Client: Which surface of the target, a HigA family addiction module antidote protein from Aeromonas, does this minibinder cover?

Target: MHNPPHPGELLGKKIGLKIAEAARRLGVSRVSLSRVVNCRASLTSELAYRLELAGCGMASSWLAMQNDYDLAVIRKGPQPAVKALHNEEEIK

Starting binder: HHLSPEEREELLRQLRSYYRAIDMAYEDSMKAFDRVMAAVDNGESKAAIRKARRDDNAAFQRFFDLYAKGRAVKEKLQ

Predicted complex (target, then binder):
């Protein structure tokens, strides 16, 4: 996936409940859940596991989506000059 | 783990294919949810809403299944 979406986009549609009720059932604050659904905060390991317990996908899948999104954002941004930790000859 | 050049190219082709399927499945999942909301907002029958909900759940599961398969191929390339 060349342009992975933030998992909050999918989560916001899949929840199927008002944010306040979903937050109560997941045991998280409404503000915390709202920020994830609005793609302003990462979907954490804790939230991913609670979603799995609630029957909403698997924690590993949610976390994989978040990791892919984070890397895609970083790849698009500026980078310093990064040198290899080992050159090809040293690795051999 | 070593891969022949041919094995690596096959895995890359599979990965590109999974990425296309994943993108399509993501769009399908979004449309399936929109369909559920439309059915509710339009006051459609309970049977129609239940079908739309089943279709939405199936699209969600298919997306995650494809996502996992794509990641499995990616792991073989590492």
């Amino acid at each position: 996936m060349h342009n992975p979406p933030h998992p909050g986009e999918l989560l916001g549609k899949k929840i199927g409940l008002k944010i306040a009720e979903a937050a109560r059932r997941l045991g998280v604050s409404r503000v915390s859940l709202s920020r994830v659904v609005n793609c302003r905060a990462s979907l954490t390991s804790e939230l991913a596991y609670r979603l799995e317990l609630a029957g909403c996908g698997m924690a590993s899948s949610w976390l994989a989506m978040q990791n892919d999104y984070d890397l895609a954002v970083i790849r698009k941004g500026p980078q310093p000059a990064v040198k290899a930790l080992h050159n090809e000859e040293e690795i051999k | 783990h070593h891969l022949s050049p041919e094995e690596r190219e096959e895995l890359l082709r599979q990965l590109r294919s999974y990425y296309r399927a994943i993108d399509m499945a993501y769009e399908d999942s979004m449309k399936a949810f929109d369909r559920v909301m439309a059915a509710v907002d339009n006051g459609e029958s309970k049977a129609a809403i239940r079908k739309a909900r089943r279709d939405d759940n199936a699209a969600f599961q298919r997306f995650f299944d494809l996502y996992a398969k794509g990641r499995a191929v990616k792991e073989k390339l590492q």

Consultant: Two binder helices cover a hydrophobic patch around the target's Leu10, Trp62 and Met65, bordered by Glu9, Lys13, Lys14 and Asp68. All structures and outcomes here come from computed predictions, not measurements.

Client: Is the D23R, F33P, D34Q, F64Y mutant worse at binding than the starting design?

Consultant: No, they're predicted to be comparable. The pose shifts: binder Gln34 loses the salt bridge to target Lys13, and Tyr64 touches only target Ala64. New contacts, including Pro33 against target Lys14, may compensate. The starting design remains the working design.

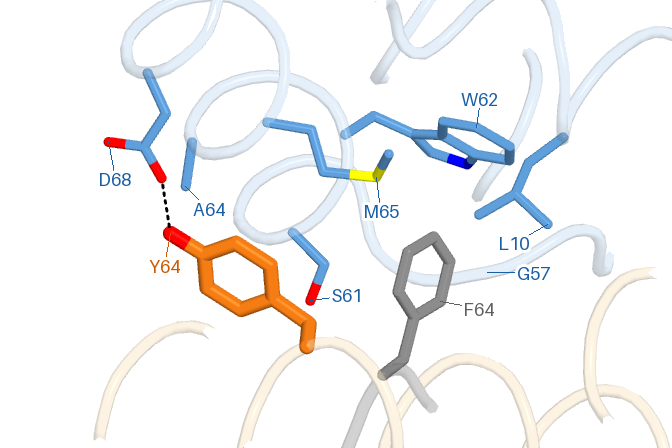
F64Y near target Leu10, Trp62 and Ala64, with the old side chain gray, the new one orange and target residues blue. Here and below, any dashes link polar atoms that lie close in one sampled model; the description keeps to bonds found in a majority of the models.

Client: What would you expect from F33H?

Consultant: Expect roughly unchanged binding. Like phenylalanine, histidine rests against target Lys13. It adds a hydrogen bond to that residue's backbone without evident advantage, so Phe33 stays.

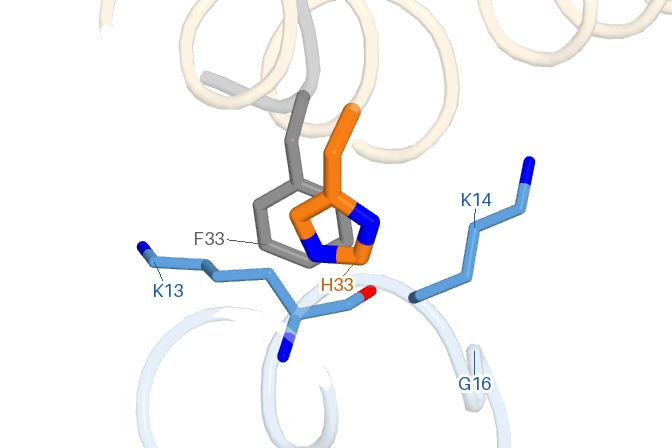
F33H beside target Lys13, Lys14 and Gly16.

Client: Does F60L make this a better or a worse binder?

Consultant: A better one, by prediction. Leucine, on the second helix, keeps target Leu10, Lys14 and Cys56 but gives up Gly57 and Trp62. Binder Ser29 gains hydrogen bonds to Lys14, so the smaller side chain may let the helices settle better. This becomes the working design.

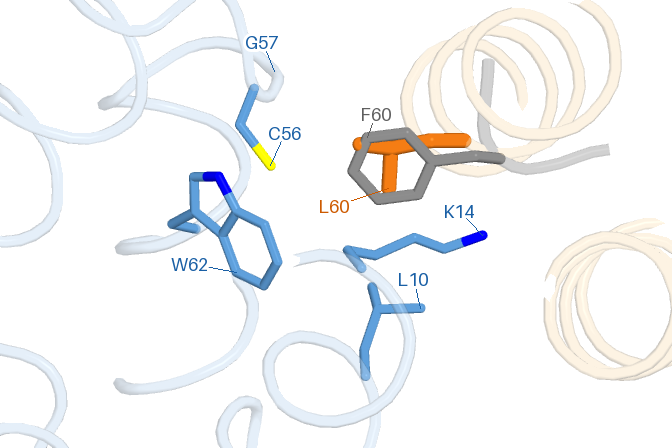
F60L among target Leu10, Lys14, Cys56 and Trp62.

Client: Any binding benefit from M30F?

Consultant: Yes, a predicted benefit. Both residues lie against target Glu9, Leu10 and Lys13, but a rigid ring may cover their nonpolar portions better. Binder Phe33 also gains contact with target Ile15. Phe30 is carried forward.

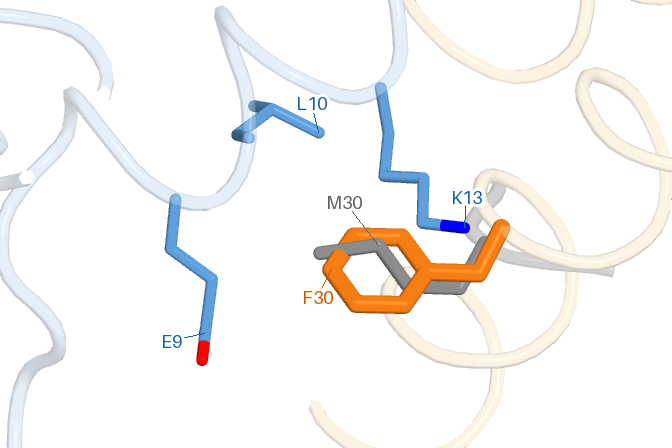
M30F against target Glu9, Leu10 and Lys13.

Client: Is the Y19M, F33M, L60E, F64L mutant worse than the working design?

Consultant: Yes, far worse in the prediction, with no reliable binding arrangement. Three rings disappear, and Glu60 brings charge to where leucine meets target Leu10. Either could hurt, and the mutant is dropped.

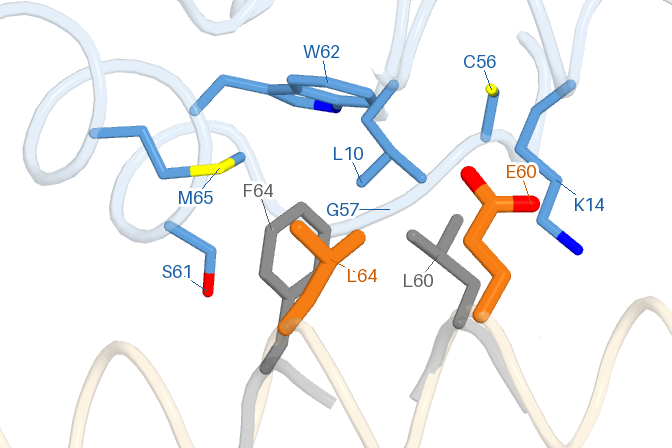
F64L and L60E near target Leu10, Lys14 and Trp62.

Client: What should I expect with N57Q?

Consultant: Expect about the same binding. Binder Asn57 has no lasting target contact in the working design, and the longer glutamine only grazes target Gly55. Asn57 stays.

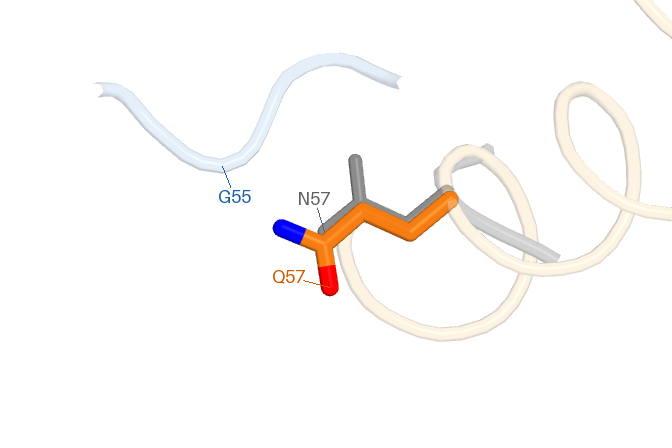
N57Q near target Gly55.

Client: Do L60F, F64S, Y67D and R71E together improve or worsen the binder?

Consultant: They're predicted to worsen it greatly, leaving its placement uncertain. Serine removes the ring lying against target Leu10 and Trp62. Two acids also replace the binder's hydrogen bond and salt bridge partners for target Asp68, probably repelling it. None is kept.

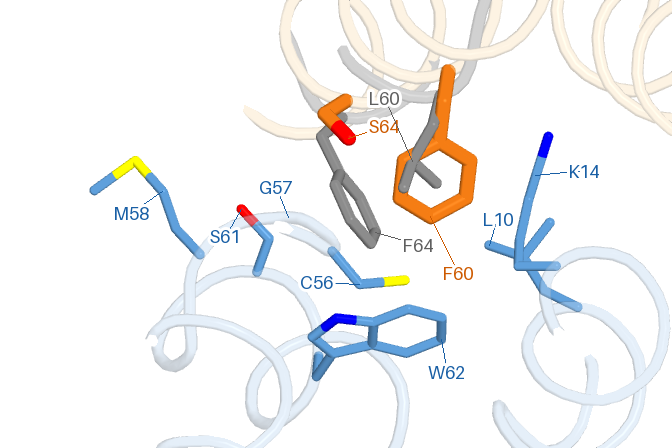
F64S and L60F, overlaid on the earlier pose, near target Leu10, Gly57 and Trp62.

Client: Any benefit from R71Y?

Consultant: None. It's a large predicted liability. Binder Arg71 lies against target Ala64 and forms a salt bridge with Asp68, whereas uncharged tyrosine merely brushes Ala64. Binder Lys74 picks up Asp68, apparently not enough, and Phe33 loses contacts too. Arg71 stays.

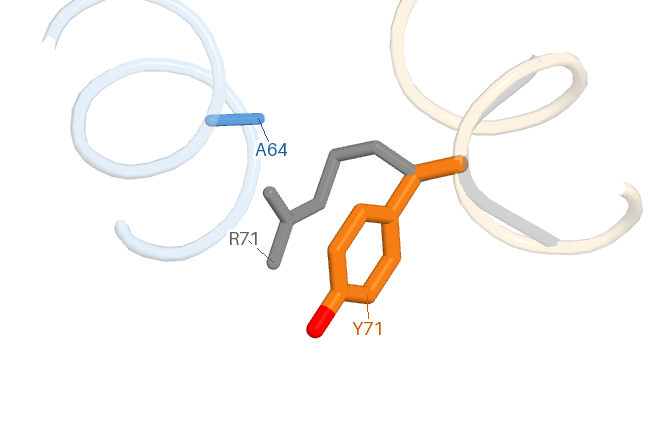
R71Y near target Ala64, with the old binder overlaid on the new pose.

Client: Is the F33I, M37Y, D56E, K74R mutant worse than the working design?

Consultant: No, it's predicted to be better. Where Met37 hardly reaches target Gly16, tyrosine hydrogen bonds to the backbone of Lys13, Lys14 and Gly16. Binder Arg74 pairs with target Asp68, replacing a lysine near target Arg75's like charge. Binder Glu56 retains the Lys14 salt bridge, while Ile33 covers less than phenylalanine. The new polar bonds plausibly help, though no mutation can be credited alone. All four join the working design.

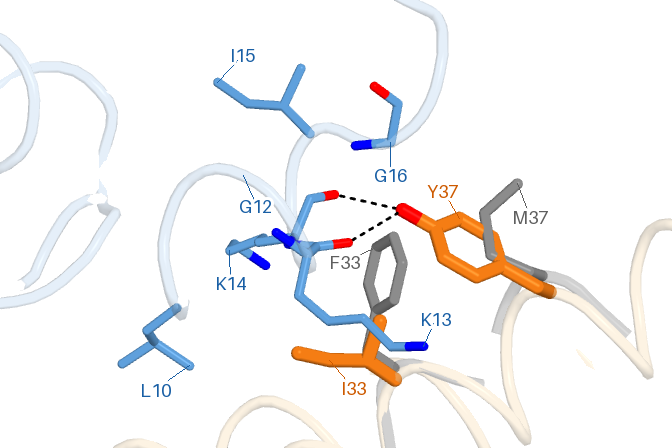
F33I and M37Y beside target Lys13, Lys14, Ile15 and Gly16.

Client: What would you expect from I33R, D34Y, F63W and R71Y combined?

Consultant: Expect much weaker binding, with no dependable pose. The mutant removes salt bridge partners for target Lys13 and Asp68, adds positive charge near Lys13, and may crowd Leu10 and Met65 with tryptophan. It is set aside.

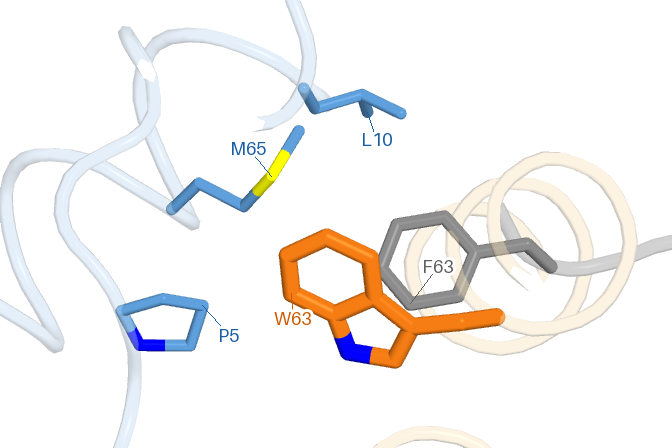
F63W near target Pro5, Leu10 and Met65.

Client: Does E56N make a better or a worse binder?

Consultant: A far worse one, as modelled. Asparagine hydrogen bonds to target Lys14 but cannot form glutamate's salt bridge, and binder Tyr37 loses two backbone hydrogen bonds. Negative charge seems to matter here, so Glu56 stays.

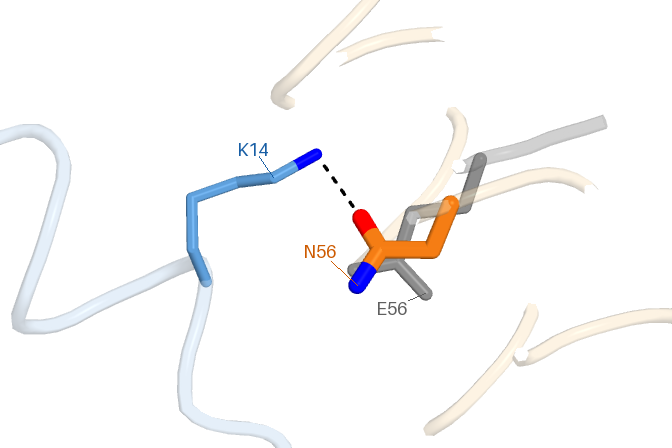
E56N beside target Lys14.

Client: Any gain from Y26H?

Consultant: No, a large predicted loss. Binder Tyr26 lies across target Pro5, Glu9 and Leu10 and hydrogen bonds to Glu9. Histidine keeps only Pro5, perhaps because it is too short. Tyr26 is retained.

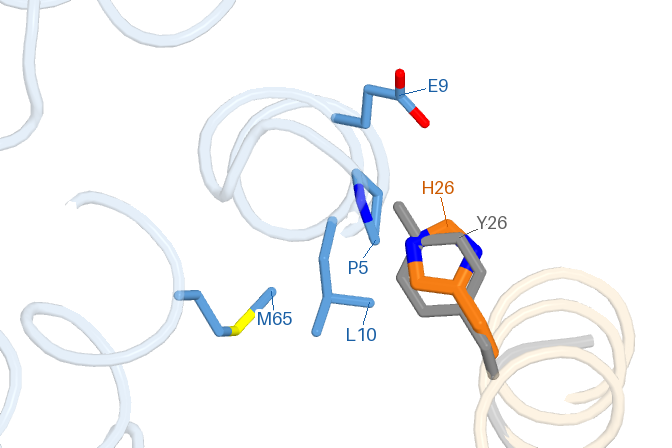
Y26H near target Pro5, Glu9 and Leu10.

Client: Is the E56D, L60D, F63M, F64L mutant worse than the working design?

Consultant: Yes, predicted to be far worse, without a trustworthy pose. Three binder residues around target Leu10 change together, one gaining charge and two losing rings, which probably undermines the hydrophobic center. The working design stands.

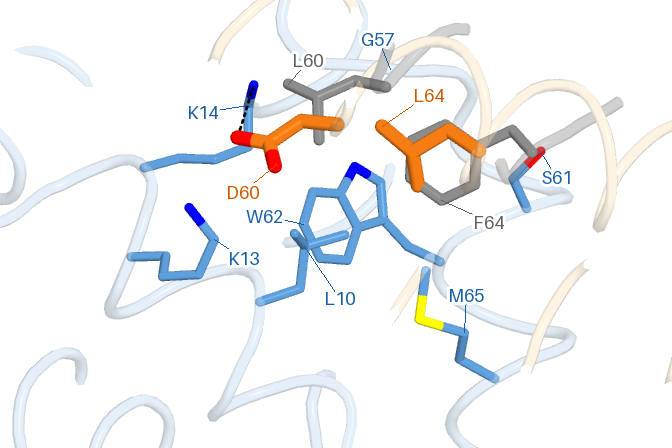
F64L and L60D near target Leu10, Lys14 and Trp62.

Client: What should I expect from D34M, E56Y, F64Y and Y67F?

Consultant: Expect much weaker binding, with no clear placement. The acids pairing with target Lys13 and Lys14 disappear, as does the hydroxyl bonding to Asp68. Their individual costs can't be separated, and nothing carries forward.

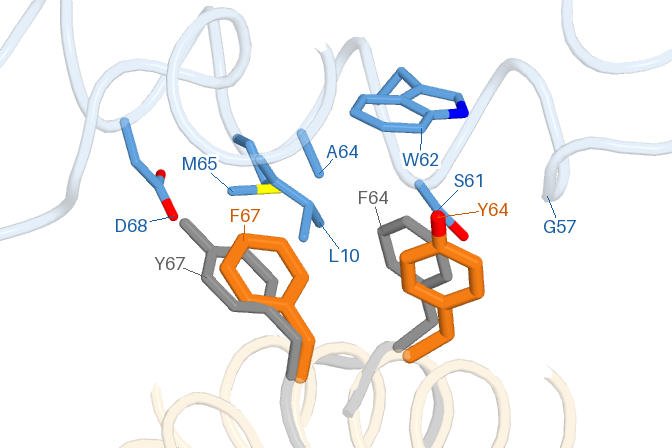
F64Y and Y67F, overlaid on the earlier pose, near target Trp62, Met65 and Asp68.

Client: Do F30T, I33L, Y37G and E56M leave the binder better or worse?

Consultant: Far worse by prediction, and its position is unresolved. Threonine offers target Leu10 less surface, glycine cannot make tyrosine's hydrogen bonds, and methionine has no charge for target Lys14. Any could contribute, and the mutant is dropped.

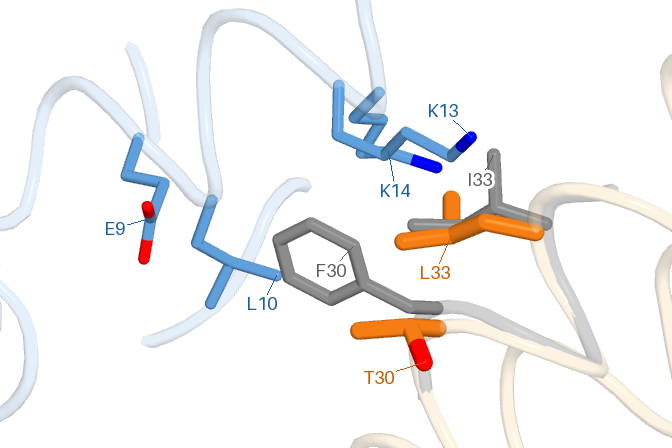
I33L and F30T, overlaid on the earlier pose, near target Leu10, Lys13 and Lys14.

Client: Any benefit from R71S?

Consultant: None. It's a predicted liability. Serine scarcely reaches target Asp68, losing the salt bridge and the Ala64 contact. Together with the tyrosine result, this suggests a need for length and positive charge. Arg71 stays.

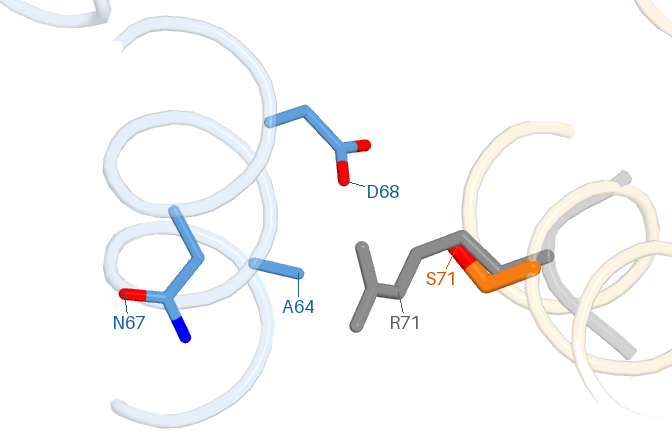
R71S near target Ala64, Asn67 and Asp68.

Client: Is the Y26F mutant worse than the working design?

Consultant: Yes, the prediction is far worse. Removing just the hydroxyl costs the hydrogen bond to target Glu9 and the packing against Glu9 and Leu10, leaving Pro5. Since histidine loses these too, tyrosine's hydroxyl probably anchors the ring. Tyr26 stays.

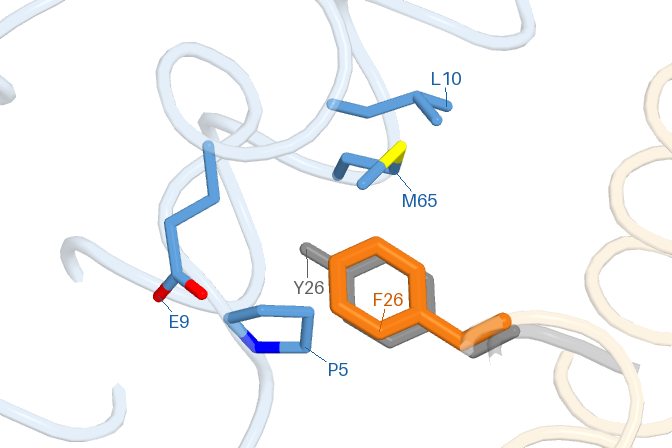
Y26F near target Pro5, Glu9 and Leu10.

Client: Which design is best overall?

Consultant: The one carrying M30F, F33I, M37Y, D56E, F60L and K74R, predicted with a confident interface to bind far better than the start.

Its sequence: HHLSPEEREELLRQLRSYYRAIDMAYEDSFKAIDRVYAAVDNGESKAAIRKARRDENAALQRFFDLYAKGRAVREKLQ

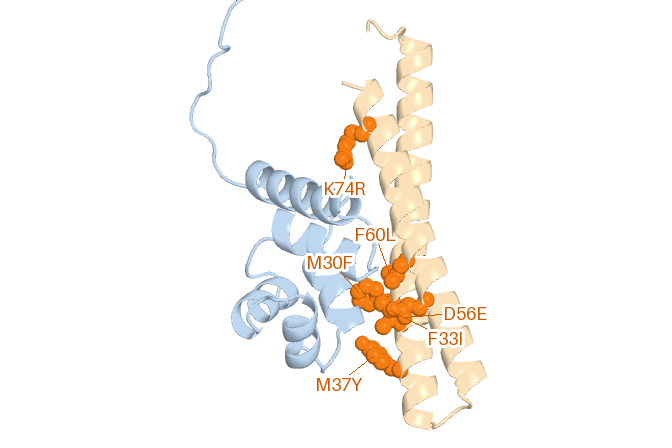
The final complex, with the target pale blue, the binder pale orange and side chains differing from the start as orange spheres.

Client: So what does this target want from a binder?

Consultant: The predictions favor hydrophobic cover for target Leu10, supplied by binder Phe30, Leu60, Phe63 and Phe64, with leucine preferred to phenylalanine at 60. Around that center they favor matched polar partners: binder Tyr26 for target Glu9, Glu56 for Lys14, and Arg71 for Asp68, each supported by single mutations.

Binder Asp34 pairing with target Lys13, Tyr37 bonding to the nearby backbone, and Tyr67 and Arg74 meeting Asp68 complete the pattern, though none is tested alone. Binder positions 33 and 57 appear more tolerant. The predictions argue against losing the tyrosine at 26 or the charges at 56 and 71 and, less certainly, against acids in the hydrophobic center or facing target Asp68.